Designing an antibody Fv against CutA

The target is the cation tolerance protein CutA from Betaproteobacteria: MLFNRPKLIITTLPKNKCKLFIGELLNQRLIACANIIDNVQSMYWWKNKITTDSETIVMMKTTKKKIKGIKNFFLLNHPYETPELIVLNVHAEQKYLEWMIKETDNNG

The starting Fv, with residues marked H: or L: and numbered sequentially along each chain (target residues carry no prefix), is: VH: QVQLQQSGAELMKPGASVKISCKATGYSFTSNFIAWVKQRPGHGLEWIGEIMPNIGLTNYNEKFKGKATFTADTSSNTAYMQLSSLTSEDSAVYYCARERGRRDHTDYWGQGTTLTVSS VL: DIQMTQTTSSLSASLGDRVTISCRASQDLENNVNWYQQKPDGTVKLLIYYADDLASGVPSRFSGSGSGTDYSLTISNLEQEDIATYFCQQRYSELSTFGGGTKLEIK

This is the structural model for those sequences.
Amino acid sequence: MLFNRPKLIITTLPKNKCKLFIGELLNQRLIACANIIDNVQSMYWWKNKITTDSETIVMMKTTKKKIKGIKNFFLLNHPYETPELIVLNVHAEQKYLEWMIKETDNNG
Amino acid sequence: QVQLQQSGAELMKPGASVKISCKATGYSFTSNFIAWVKQRPGHGLEWIGEIMPNIGLTNYNEKFKGKATFTADTSSNTAYMQLSSLTSEDSAVYYCARERGRRDHTDYWGQGTTLTVSS
Amino acid sequence: DIQMTQTTSSLSASLGDRVTISCRASQDLENNVNWYQQKPDGTVKLLIYYADDLASGVPSRFSGSGSGTDYSLTISNLEQEDIATYFCQQRYSELSTFGGGTKLEIK
């Protein structure tokens, strides 16, 4: 089960491109599902100022096997210079884990 | 130096198709969206849609679905827009522009391509 | 579709003046508004993004303001090179739309 361990990914995506990117991640079977959390205020330093943004947080459910593929997808395609990609180890109820594994199994 | 160089003016007949090119230099072509914009005299600017060149993801204004088709060639750093079944309403200046992902905006524009469709 | 309205289509001002160009949206845009300058030769340049962020290389006499449905571009100390048409754009939704433009002339 080491390659099939459940993972939760937290990232940000552009509000107006969020569904486009999530659709492609689903089509490639890189993720089982995503939850979109809109209207999030982010605060951070930018160009020597504390800056506030409105952002969209996306929580993606996937398996350990797919993490390298997701990292590569984001490195090559994410429009941000330094995209947020936080990977959490999680425990999933067995039937839910089986569904996650099924949905992230081989394209087609 | 970021540049978007568009193909030259086109004179076309109704019913034909045309392909406008947009060659990018001076930045990472594959990691940025390219937006396409139409400008008719008296109608202002109209967003046609966008393409992510690396994997070909596209987002079209519904008004232009079936009219415009975006492609990209990552080996030549060139984006393309094909317009099909041309009519006089397609006569316009067409722009490509680089779209930045954070706080989405188009920071560099091509010089424009004039398309004239006449009988 | 989100409509962007620039009610002033043409504006005449003197060198050194302070001018304000308005843009009203049909819904709250959460500051997802950009401003562009189109010179008479057709060249287009980004001035302001995200309502009030100044684009790289743009003179500080340009500024953006507003929130919700109401946004403005201000040009202080008007110069000859500011003769252009100014467009607002919303990037809130997957479909982007532009205002109708405001043409600025020096009298």

All structures and binding changes here are computed predictions, not laboratory observations.

Problem. The first candidate combines H:F33W and L:E30Y. H:F33 packs against K17, L20 and F21, while L:E30 forms a salt bridge with K15 and a hydrogen bond with S54. Does the pair affect predicted binding at all?

Solution. Yes, it strengthens it, making this the running best. H:W33 keeps K17 and L20, L:Y30 rests on N39, and L:Y92 gains a hydrogen bond to N39. Broader aromatic surfaces may outweigh the lost polar contacts, though neither substitution can be credited alone.

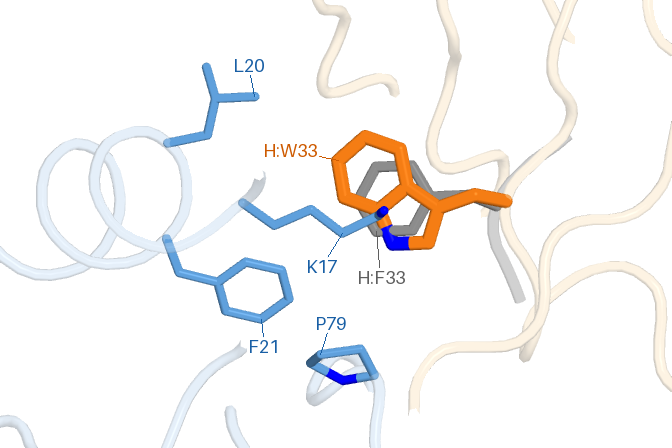
H:F33W near K17, L20 and F21, with the old side chain gray, the new one orange and target residues blue. Each close-up shows one of several predicted models, with close polar atoms joined by dashes; some don't hold up in repeat predictions, and the text doesn't count them.

Problem. Next come H:R102L and L:Y30N. H:R102, in CDR-H3, pairs with E55 and lies against Y80, and L:Y30 touches N39. Does predicted binding go down?

Solution. Yes, sharply, and no reliable pose emerges. Leucine cannot pair with an acid and asparagine offers less surface than tyrosine, so either could be responsible.

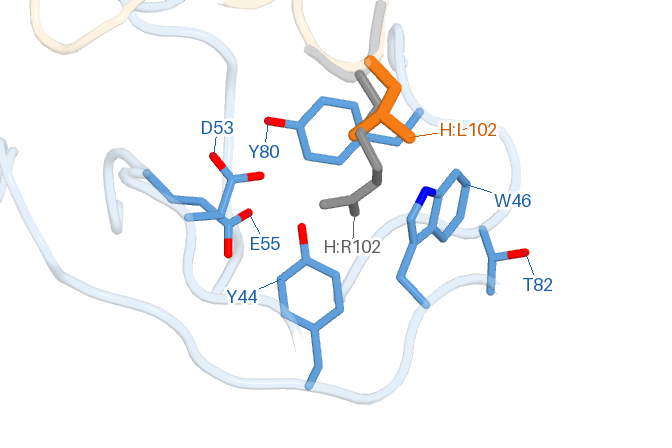
H:R102L near Y44, E55 and Y80.

Problem. Take H:W33R, L:Y50V and L:Y92V. H:W33 contacts K17 and L20, L:Y50 contacts D53 and the S54 backbone, and L:Y92 contacts K15 and N39. Determine whether modelled binding rises.

Solution. No, it falls steeply, leaving the Fv's placement uncertain. Valine lacks tyrosine's reach and hydroxyl, and arginine may be repelled by K17.

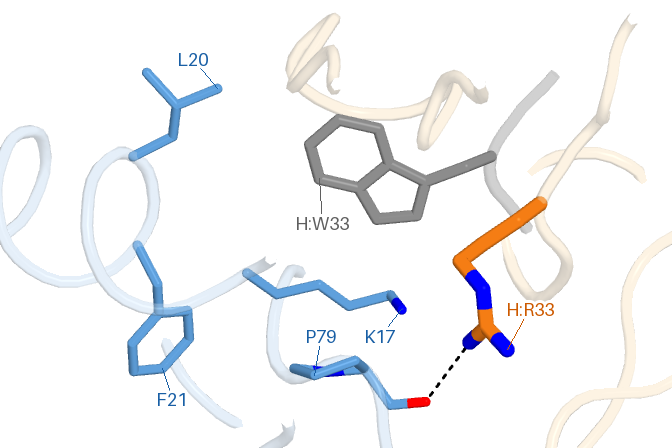
H:W33R near K17, L20 and F21.

Problem. Consider H:L57I, H:R102T and L:Y30F. H:L57 lies against helix residues L20 and E24, H:R102 against E55 and Y80, and L:Y30 against N39. Do these reduce predicted binding?

Solution. Yes, they reduce it. H:I57 and L:F30 preserve their contacts, but H:T102 loses the salt bridge and only grazes Y80, making it the likeliest cause.

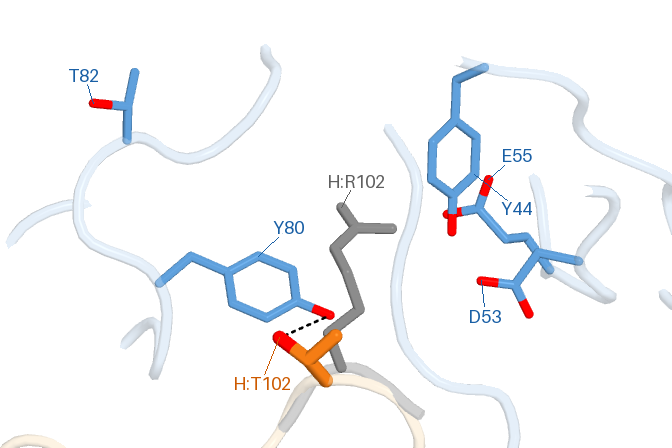
H:R102T near E55 and Y80.

Problem. Try H:N54L, L:R91S and L:Y92D. H:N54 hydrogen-bonds to N77 and the L76 backbone, L:R91 holds N16 close to the like-charged K17, and L:Y92 meets K15 and N39. Is any change in binding predicted?

Solution. Yes, a large weakening, with no trustworthy pose. Losing the polar side chain at H:54 or the ring at L:92 could explain it, and the effect of L:R91S cannot be separated.

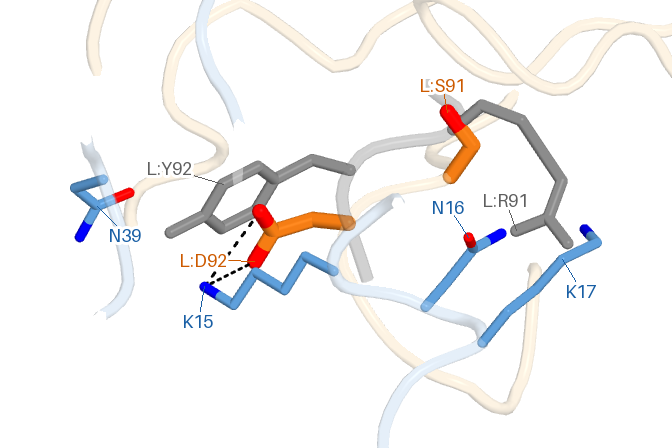
L:Y92D and L:R91S near K15, N16, K17 and N39.

Problem. This candidate carries H:G101A, H:R102A and H:R103T. The glycine skims P14, P79 and Y80, H:R102 meets E55 and Y80, and H:R103 pairs with D53. Does computed binding drop?

Solution. Yes, heavily, and the complex cannot be placed with confidence. The acidic D53 and E55 lose their positive partners, which probably matters, and alanine may also constrain the loop.

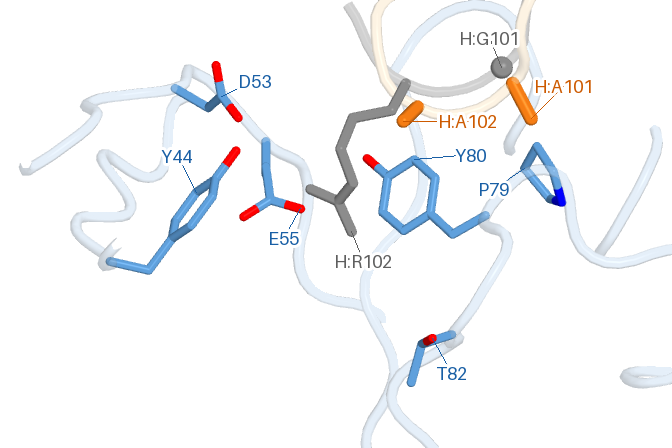
H:R102A and H:G101A near E55, P79 and Y80.

Problem. H:R103G alone removes the side chain that lies along D53 and forms a salt bridge with it. Determine whether predicted binding rises.

Solution. No, it falls. Glycine makes no lasting contact, and neighbouring H:R102 lets go of E55 and Y80. H:R103 therefore seems both to grip the target and to steady the loop.

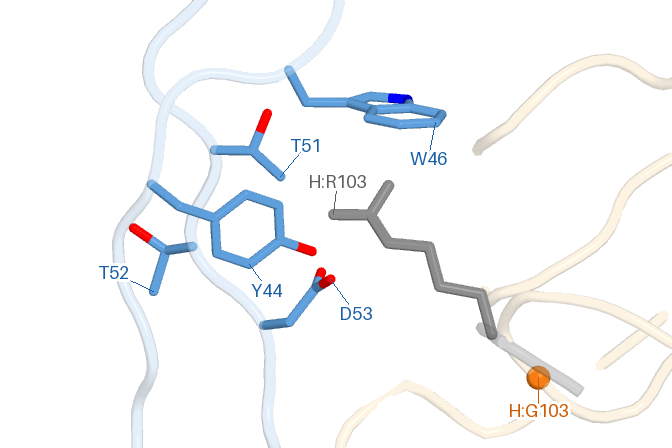
H:R103G near T52 and D53.

Problem. L:N32H replaces a CDR-L1 asparagine that has no stable contact with the target. Does it reduce modelled binding?

Solution. No, it increases it, and the candidate becomes the running best. H:R102 loses its salt bridge to E55 and H:D104 its bridge to K17, but L:H32 hydrogen-bonds to the S54 backbone and L:Y92 settles against N39. Histidine apparently reaches a strand that asparagine cannot hold.

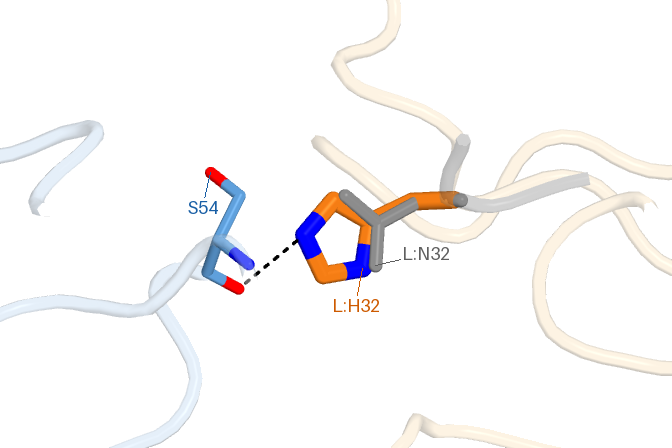
L:N32H near S54.

Problem. Now combine H:N54S, H:R100K and L:H32N. H:N54 hydrogen-bonds to N77, H:R100 pairs with E81, and L:H32 bonds to the S54 backbone. Does predicted binding respond?

Solution. Yes, it weakens greatly. H:S54 keeps N77 and adds the L76 backbone, but H:K100 and L:N32 hold nothing steadily. Those losses are the likelier causes, even though the salt bridges to E55 and K17 return.

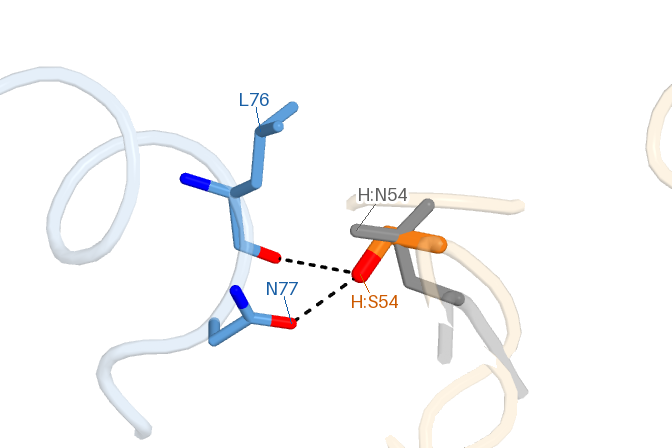
H:N54S near L76 and N77.

Problem. H:L57Q and L:Y30E replace the leucine resting on L20 and E24 and the tyrosine resting on N39. Is binding expected to go down?

Solution. Yes, by a wide margin. H:Q57 bonds to the L20 backbone and L:E30 to S54, but both L:30 and L:Y92 leave N39. The new hydrogen bonds seem a poor exchange for that packing.

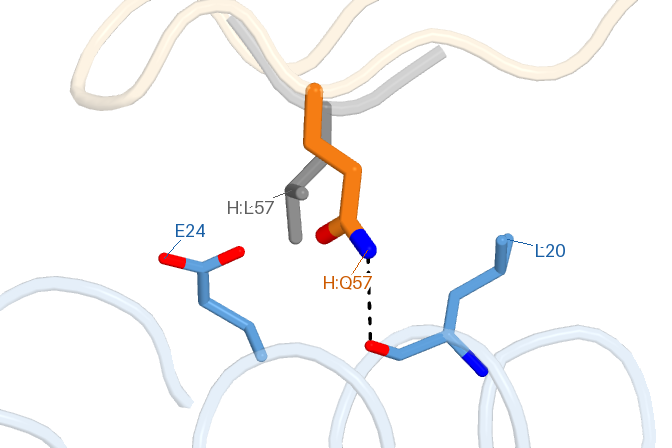
H:L57Q near L20 and E24.

Problem. Take L:H32N with L:R91Y. L:H32 bonds to the S54 backbone, while L:R91 packs against N16 and bonds to it through the main chain. Determine whether computed binding rises.

Solution. No, it falls a long way. The new residues only brush S54 and N16. Tyrosine removes the positive charge near K17 but may be too bulky, and giving up the histidine probably costs as well.

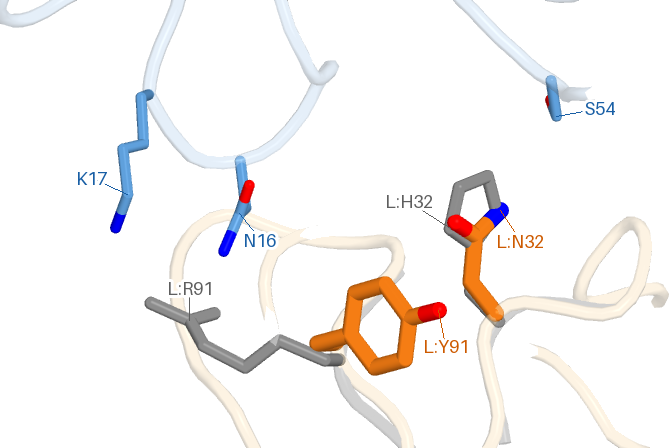
L:R91Y and L:H32N near N16, K17 and S54.

Problem. Consider H:M52L, H:N54S and L:R91S. H:M52 packs on N77, H:N54 hydrogen-bonds to it, and L:R91 holds N16 beside K17. Do these reduce predicted binding?

Solution. No, they increase it, giving a new running best. Both N77 contacts survive, L:S91 keeps the main-chain bond to N16, L:E94 gains L20, and H:R102 gains Y44. Relief of repulsion from K17 is plausible but not isolated. Both serines appeared in earlier losing candidates, where their companions may have been to blame.

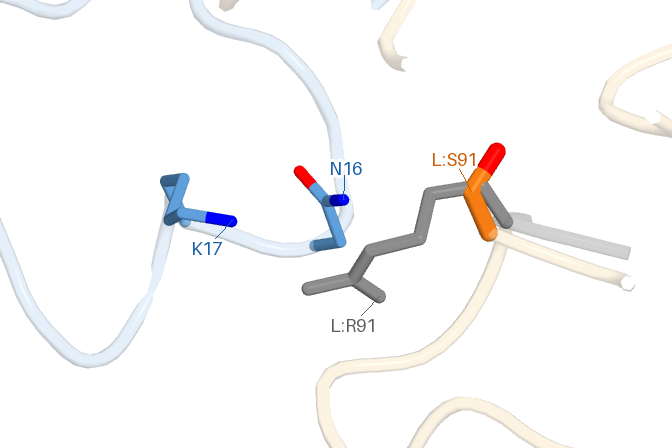
L:R91S near N16 and K17.

Problem. Try H:S31F, H:G101R and L:Y50E. H:S31 grazes L76, H:G101 skims P14, P79 and Y80, and L:Y50 holds D53 and the S54 backbone. Does modelled binding change?

Solution. Yes, it weakens severely. H:F31 packs on L76 and H:R101 reaches P79 and the H78 backbone, but L:E50 loses contact, H:W33 leaves L20, and H:R102 leaves Y44. Glutamate may be repelled by the target's D53, and the added bulk may shift the Fv.

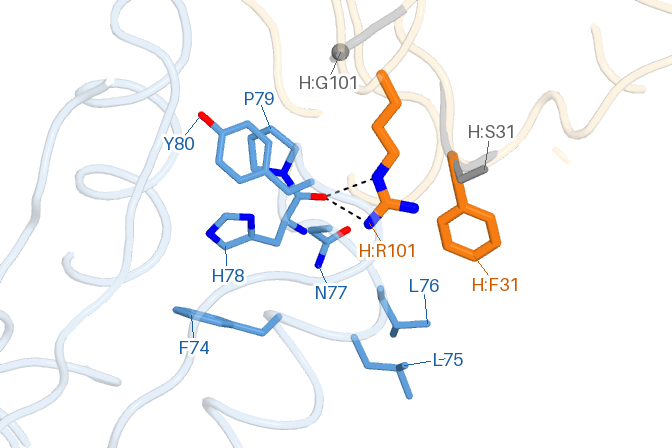
H:G101R and H:S31F near L76, H78 and P79, with the old binder overlaid on the new pose.

Problem. H:G101K alone puts a long side chain where glycine lightly touches P14, P79 and Y80. Does predicted binding go down?

Solution. Yes, steeply. Lysine packs against P79, Y80 and E81 and forms a salt bridge with E81, yet packing is lost between H:W33 and L20, L:H32 and S54, and L:Y92 and N39. It probably acts as a wedge, gaining local contacts while loosening distant ones.

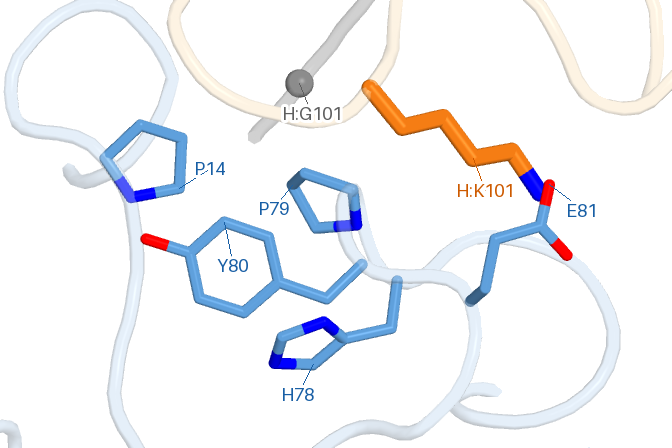
H:G101K near P79, Y80 and E81.

Problem. Combine H:G101K with H:D104Q and L:S93E. The glycine skims P14, P79 and Y80, H:D104 rests on N16, and L:S93 just brushes N16. Determine whether expected binding rises.

Solution. No, it falls far. H:K101 touches P79 and E81, H:Q104 adds P14, and L:E93 only grazes K15 and N16. Packing on L20 and S54 is again lost, suggesting that the added substitutions cannot offset the lysine.

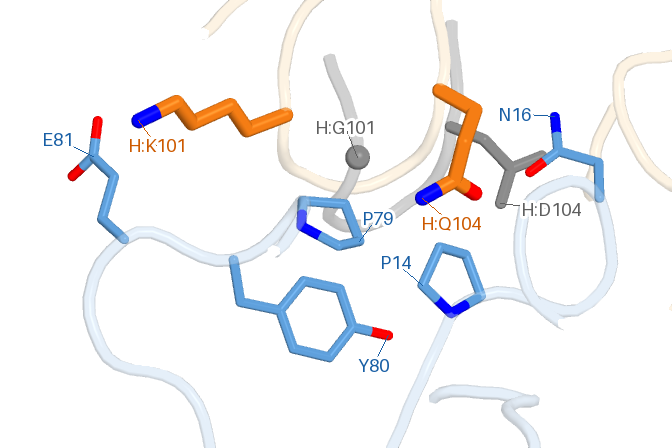
H:G101K and H:D104Q near P14, N16, P79 and E81.

The best design overall carries H:F33W, H:M52L, H:N54S, L:E30Y, L:N32H and L:R91S. It has a confidently modelled interface and is predicted to bind far better than the start: VH: QVQLQQSGAELMKPGASVKISCKATGYSFTSNWIAWVKQRPGHGLEWIGEILPSIGLTNYNEKFKGKATFTADTSSNTAYMQLSSLTSEDSAVYYCARERGRRDHTDYWGQGTTLTVSS VL: DIQMTQTTSSLSASLGDRVTISCRASQDLYNHVNWYQQKPDGTVKLLIYYADDLASGVPSRFSGSGSGTDYSLTISNLEQEDIATYFCQQSYSELSTFGGGTKLEIK

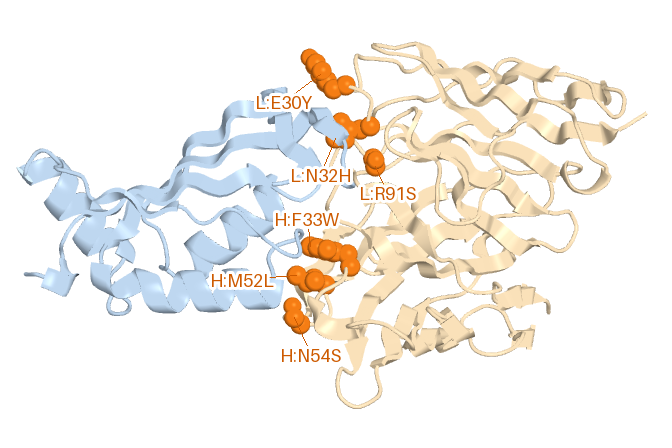
The final complex, with the target pale blue, the binder pale orange and side chains that differ from the start as orange spheres.

Against CutA, the predictions favor arginines at H:102 and H:103 facing the acidic E55 and D53, and glutamates at H:50 and H:99 facing K17. They favor aromatic rings at H:33 against K17 and L20, and at L:30 and L:92 around N39. Tyrosine at L:50 and histidine at L:32 supply hydrogen bonds to the S54 backbone. Nonpolar side chains at H:52, H:55 and H:57 cover N77, E24 and L20, while small polar residues suit H:54 beside N77 and L:91 beside N16.

The predictions argue against replacing the glycine at H:101, stripping those arginines, or trading the aromatic rings for small or charged side chains. The clearest single-substitution evidence supports H:G101, H:R103 and L:H32; the rest is inferred from combinations and contacts. A new contact appears worthwhile only when the wider interface stays seated.